# Mutating a minibinder against a DUF4124 protein

The target is a DUF4124 domain-containing protein from Comamonadaceae.

Target sequence: MFKPSFRILFAAITLSLAGAASAQWQWVDDSGRKVYSDTPPPAHIPQNRILKAPGKGAGSSLKPAATAAPPSSDNVPAEDNDLKAKVDAADNAQQQEQAKKQEAIDKKNAEIDRKNAEIERQNRATLCNSARIRLDQLTSGKRLSTVDQKGNVGFMNDAQREAERKRAQEDIRKNC

Starting binder: PSLEEIEETDRANTSSPTVQRRRIRAIRRLLREQGPNATPSVRRYAREQIRAVRNGTAPKLYIFIEEDQ

Backbone model:
Amino acid sequence: MFKPSFRILFAAITLSLAGAASAQWQWVDDSGRKVYSDTPPPAHIPQNRILKAPGKGAGSSLKPAATAAPPSSDNVPAEDNDLKAKVDAADNAQQQEQAKKQEAIDKKNAEIDRKNAEIERQNRATLCNSARIRLDQLTSGKRLSTVDQKGNVGFMNDAQREAERKRAQEDIRKNC
Amino acid sequence: PSLEEIEETDRANTSSPTVQRRRIRAIRRLLREQGPNATPSVRRYAREQIRAVRNGTAPKLYIFIEEDQ
């Protein structure tokens, strides 16, 4: 199925590395820009600027995020309760944005799966039809011309004919 | 020669544009020689085999087509 062109092989290798990017670190550097790296962030980068970590990703966020949520300070004026409400609203908005992004990804993946399933059905139908035609040719009693892998023409002998008949029957069992 | 050497040689030969063109020409010639004796199923099969040769998915050993004789 794959063409043996240099560009196709090189692109496939690159895509595999991009797939492994899920094991990649992501953080915000001192200038406020996102950095993507295969190595852990420098020690001066605080944990709250680490956006993604490889492995379970949540390994460091297995820290009791619920318990590591800072205790609400009771030593702070009532204005801090208003700030907490605004922070909670911003967190909810971010969660909604993330949910919308995840829903879009899920819809895209479902579309890809549907297309792949249709391609597989079409491939099986093509293989089934080809196998039935081959079997009809092989059982017709008529002489069969062959075109070999070098483009040379010949005729199928009795041993080849029987082998191909069995192969066509097996292909029918598999694809029809 | 070993089976691996045979398969490697066959893969290289069948991937060559020159070999692909020769296989396609041979299939077309066989179909023309059958003329009106070629059924619609055989004609469709031959076209599918030509596409398979161009796409690199054709059978590596040989393709066969029914003749009237």

Every structure here is computed, and every effect comes from a model's assessment of the interface rather than from a measurement.

## Along the target's strand

What do the binder mutations N13Y, A26L and F64S do together? N13 grazes target Q149 and K150, A26 rests on target V147, and F64 nestles among target R134, L138, L144, M156 and E164.

Result: Predicted affinity decreases, and the model finds no reliable pose. Serine probably leaves that partly hydrophobic pocket unfilled, though any of the three could be responsible.

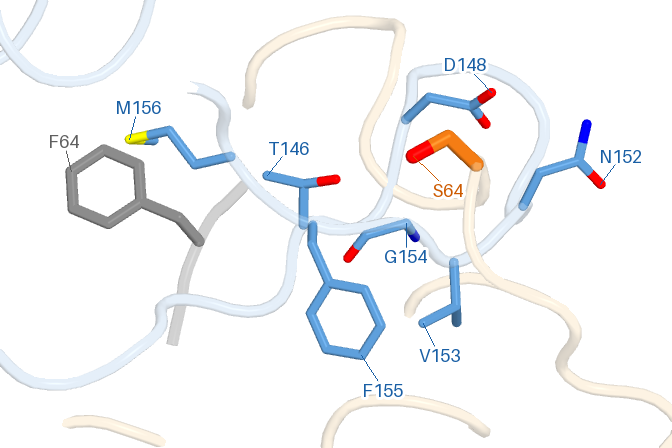
F64S overlaid on the parent's pose near target T146, F155 and M156, with the old side chain gray, the new one orange and the target blue. Dashes in these pictures mark polar contacts in a single prediction; the text follows the consensus of the predictions, so the two can differ.

What about D10P, R23L and L61V? D10 touches target Q149, and L61 brushes V147 to Q149. R23 lies against target V147, Q149 and G151 and hydrogen-bonds to D148's backbone.

Result: The mutant is predicted to diminish binding, and its placement is uncertain. Leucine cannot make arginine's hydrogen bond, and proline may disturb the first helix.

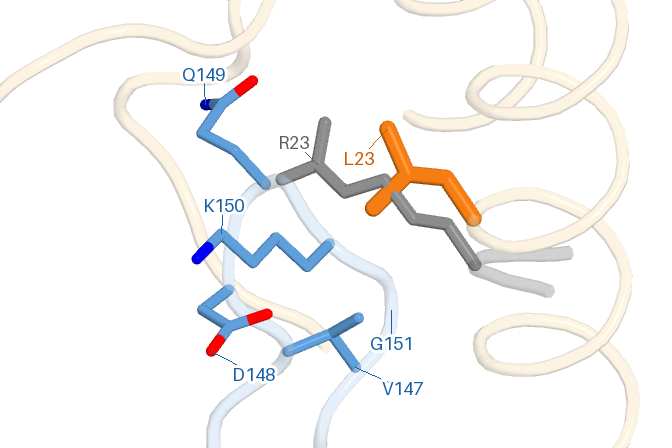
R23L beside target V147 to G151.

Can I27, in the second helix, and K60, in a loop, accept I27S and K60Q? They only skim target V147 and Q149, respectively.

Result: Predicted affinity is lower, with no dependable pose. Such faint contacts don't explain the loss.

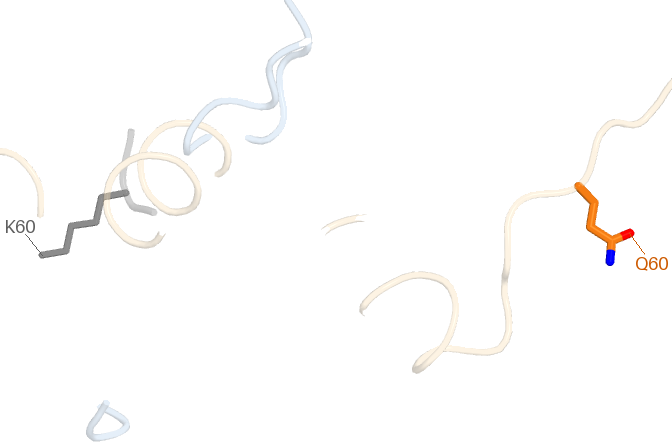
K60Q overlaid on the parent's pose, with no target residue close enough to draw.

How do two aromatics, A26Y and Q69W, fare? A26 sits against target V147, while the terminal Q69 has no steady partner.

Result: The predicted effect is negative, and the pose is unresolved. Leucine and tyrosine at 26 both appear in weaker mutants, so space there may be tight.

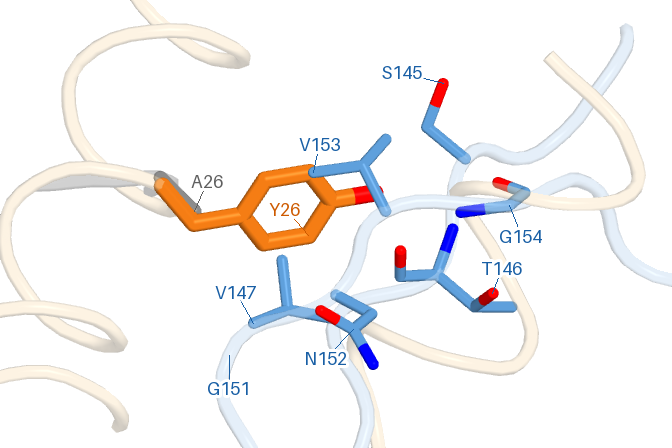
A26Y overlaid on the parent's pose near target S145, V147 and V153.

## The target's helix and neighboring loop

What happens with Y45R, K60I and E66R? Y45 leans on target R134, and K60 grazes Q149. E66 contacts target Q137 and L144 and forms a salt bridge with K142.

Result: These mutations are predicted to destabilize the complex, leaving no convincing pose. Both new arginines may be repelled by the target's positive charges.

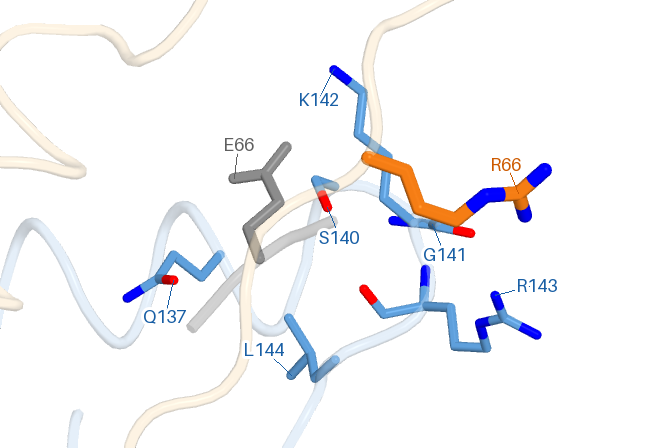
E66R overlaid on the parent's pose near target Q137, K142 and R143.

And Y45R with only Q69L? Y45 contacts target R134, and Q69 has no lasting contact.

Result: Predicted affinity decreases, again without a trustworthy pose. Y45R is the likelier cause, since it changes an interface residue.

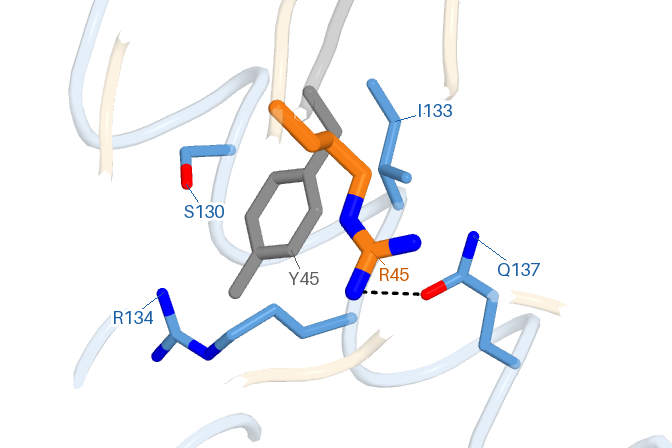
Y45R near target S130, I133, R134 and Q137.

What do Y62I and E66Q do? Y62, on the binder's strand, rests on target T146. E66 has its salt bridge to target K142 and a backbone hydrogen bond to Q137.

Result: Predicted affinity increases greatly, and this mutant becomes the parent. The strand pairing slips by one residue: I62, F64 and Q66 now make the backbone bonds to target V147, S145 and R143, previously made by I63, I65 and E67. Q66 also lies against target F155, and I63 takes over much of F64's pocket. In the third helix, R44 reaches target N129, and E48 hydrogen-bonds to N129 and S130.

The new alignment probably seats strand and helix better together. Isoleucine favors strands, but neither mutation is tested alone.

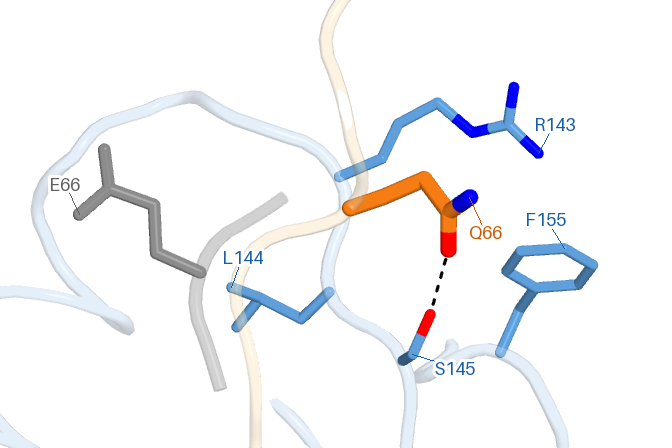
E66Q near target R143, S145 and F155, with the old binder overlaid on the new pose.

Next, what about T14P, E48D and I63T? T14 has no steady target contact, while E48 touches target T126 and bonds to N129 and S130. I63 sits among target Q137, L138, L144, M156 and E164.

Result: The trio is predicted to boost binding and is carried forward as the parent. T63 gives up the hydrophobic packing but adds a side-chain hydrogen bond to target Q137, alongside its backbone one. D48 keeps only the T126 contact, and P14 makes none. The new bond may help, or proline may stiffen its loop.

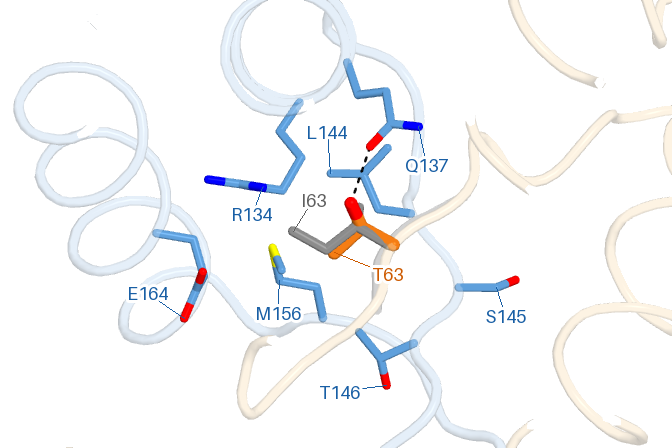
I63T near target R134, Q137, L144 and M156.

How does this parent take Y45L and K60Q? Y45 now spans target S130, I133 and R134, and K60 pairs backbones with target Q149.

Result: Predicted affinity is much lower. Q60 preserves lysine's contacts, but L45 reaches only I133, and V19, R23 and R44 lose contacts too. Leucine probably covers too little of the target's helix.

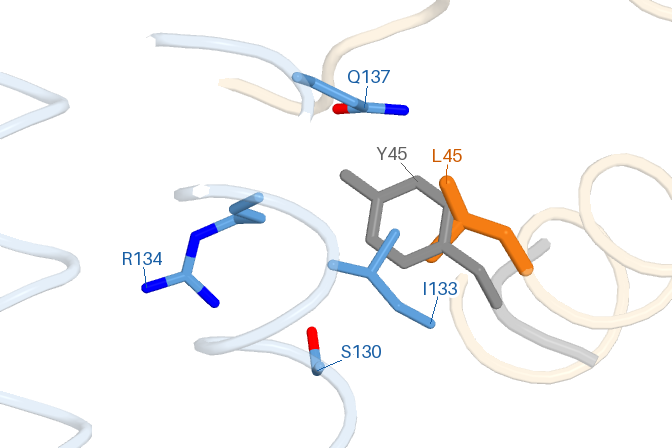
Y45L beside target S130, I133 and R134.

What if Y45L comes with R22S? Y45 covers the same helical patch, and R22 hydrogen-bonds to the backbone of target K150.

Result: The pair is predicted to destabilize the complex severely, and no reliable pose emerges. Serine is probably too short to reach K150, which would compound the loss of the ring.

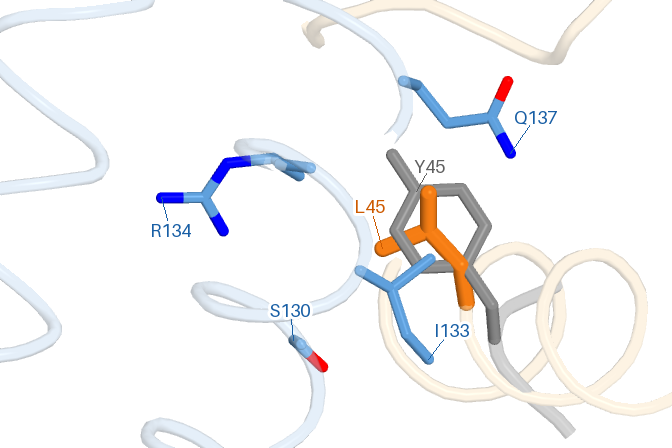
Y45L near target I133, R134 and Q137.

## Around the target's strand hairpin

Can rings stand in for arginines in R23H, R29F and R44Y? R23 grips the target from V147 to G151, R29 brushes target V153, and R44 touches target N129.

Result: The predicted effect is strongly negative, with the pose left uncertain. Histidine may lack the reach to bond to target D148's backbone, though the other mutations could matter too.

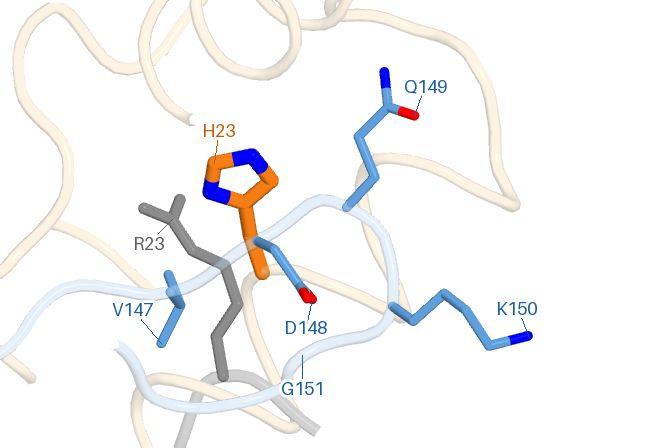
R23H beside target V147, D148 and Q149.

What comes of D10G and K60E? D10 no longer touches the target steadily, and K60 has both packing and a backbone bond with target Q149.

Result: Predicted affinity is essentially unchanged, and the parent stays. E60 still touches Q149 but loses the bond, suggesting that neither this bond nor the positive charge is crucial.

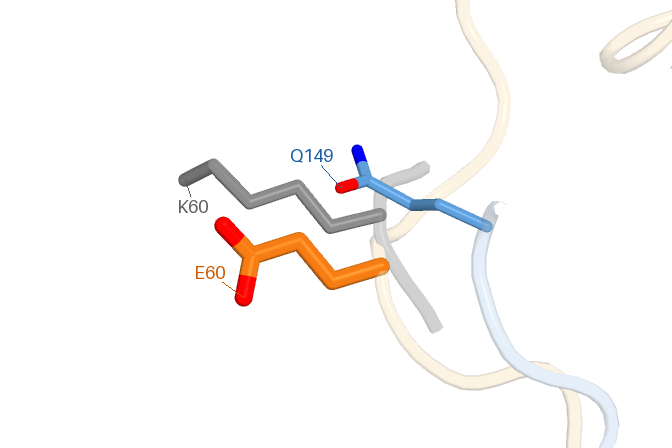
K60E beside target Q149, with the old binder overlaid on the new pose.

How about L30R and Q66L? L30 lies on target S145 and V153. Q66 pairs backbones with target R143 and leans on F155.

Result: The predicted effect is neutral, so neither is kept. L66 retains glutamine's contacts and adds S145, while R30 keeps only V153 and R23 loses target V147. Both sites may be tolerant, or the changes may cancel.

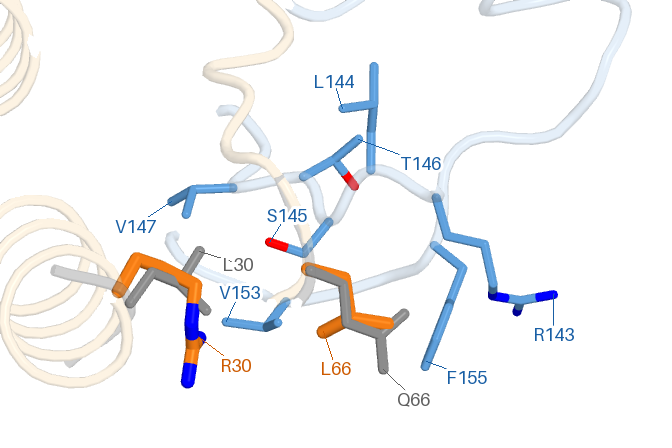
Q66L and L30R near target R143, S145, V153 and F155.

## Where the binder's third helix and strand meet the target

What do Y45H and Q66V bring? Y45 covers target S130, I133 and R134, while Q66 contacts target R143 and F155.

Result: Predicted affinity decreases. V66 adds contacts with target L144 and S145, and E67 gains a salt bridge to K142. However, H45 trades its packing for a hydrogen bond to target Q137, and R44 and D48 let go of the target's helix, which probably outweighs the gains.

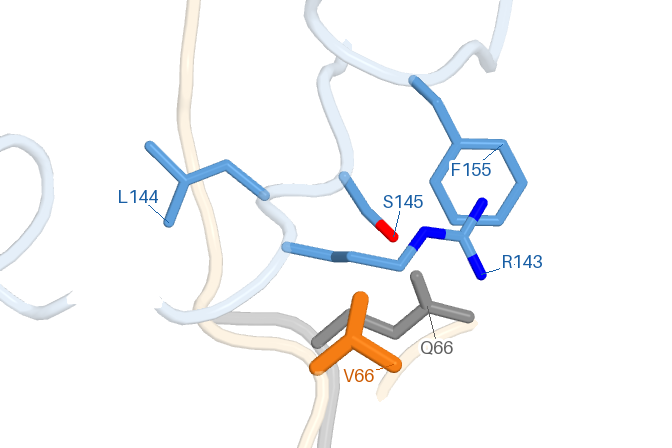
Q66V near target R143, L144, S145 and F155.

What about D48R with F64V? D48 touches target T126, and F64 pairs backbones with target S145.

Result: This mutant is predicted to diminish binding sharply and has no dependable pose. Valine could make the same backbone bond, so the contacts offer little explanation. Arginine's bulk or reversed charge may be the problem.

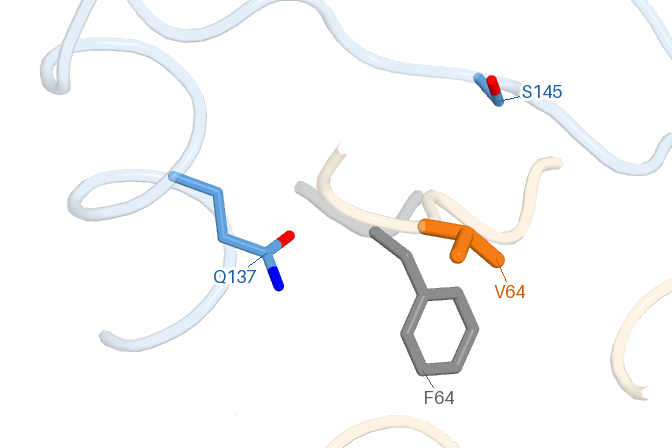
F64V near target Q137 and S145.

How do Y45Q, T63I and F64I fare? Y45 lies along the target's helix, T63 bonds to target Q137, and F64 to S145.

Result: Predicted affinity is lower. I63 regains hydrophobic packing at the cost of threonine's side-chain bond, and I64 keeps the backbone pairing. Like histidine, Q45 bonds to target Q137 while R44 and D48 disengage, again suggesting that tyrosine seats this helix.

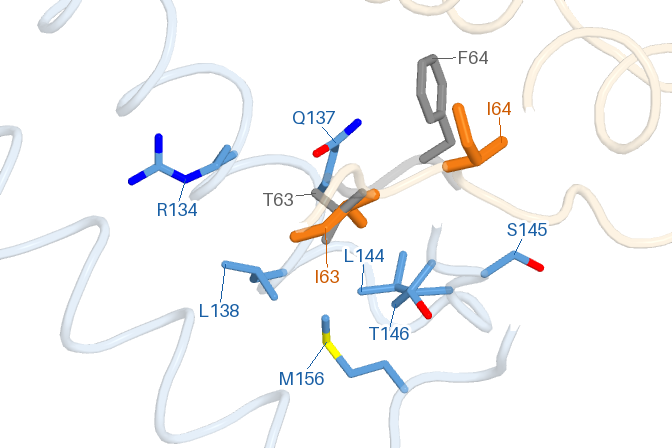
T63I and F64I near target Q137, L138, L144 and S145.

What happens with T63S and F64W? T63 bonds to target Q137 through backbone and side chain, and F64's backbone bonds to target S145.

Result: Predicted affinity decreases steeply, and the model cannot place the binder reliably. Serine keeps a hydroxyl but favors strands less than threonine, and tryptophan may fit poorly; their effects can't be separated.

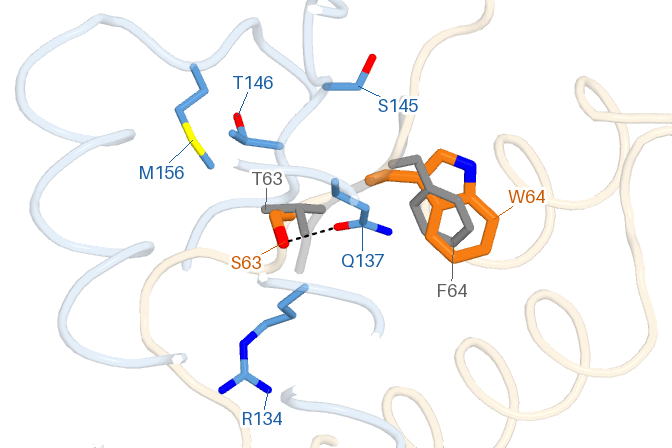
F64W and T63S near target Q137, S145 and T146.

And L3A, Y45H and Q49M? L3 has no steady target contact, Y45 spans target S130, I133 and R134, and Q49 hydrogen-bonds to S130.

Result: The combination is predicted to destabilize the complex. H45 again turns to target Q137, M49 loses its hold on S130, and R44 and D48 lose their contacts. A looser helix interface is the likely cause.

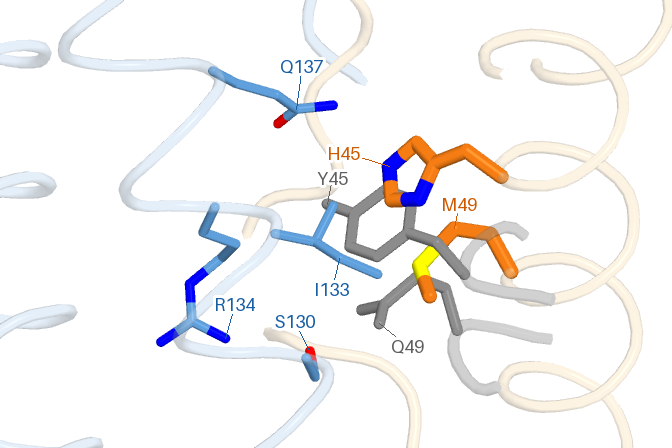
Y45H and Q49M near target S130, R134 and Q137.

## What this target wants

The best design carries T14P, E48D, Y62I, I63T and E66Q, and its predicted affinity is far higher than the starting binder's.

Final binder: PSLEEIEETDRANPSSPTVQRRRIRAIRRLLREQGPNATPSVRRYARDQIRAVRNGTAPKLITFIQEDQ

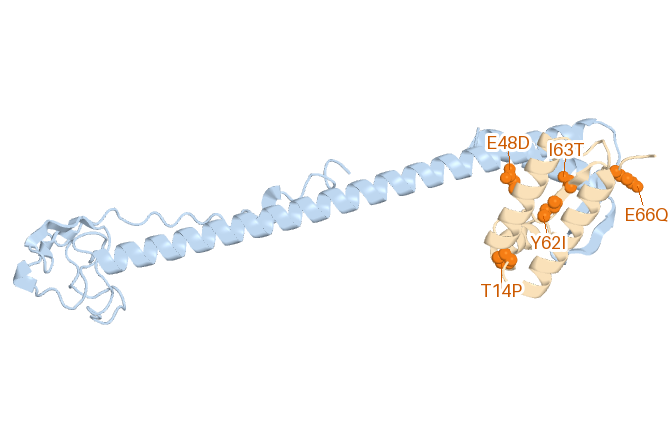
The final complex, with the target pale blue, the binder pale orange and the mutated side chains as orange spheres.

The predictions favor a binder strand whose positions 62, 64 and 66 pair with target V147, S145 and R143. They favor isoleucine at 62, threonine at 63 to bond with target Q137, phenylalanine at 64, and an uncharged glutamine or leucine at 66.

Against the target's helix, they favor the broad ring of Y45, supported by R44, D48 and a hydrogen-bonding Q49. Near the target's hairpin, they favor long arginines at 22 and 23 to reach its backbone, and a small residue at 26.

The main thing to avoid is replacing Y45, since every mutant that does so has lower predicted affinity, even when it gains contacts elsewhere. Replacing R23 or F64, enlarging A26 and putting arginine at 48 also look risky. Because mutations always came in groups, these preferences remain inferences.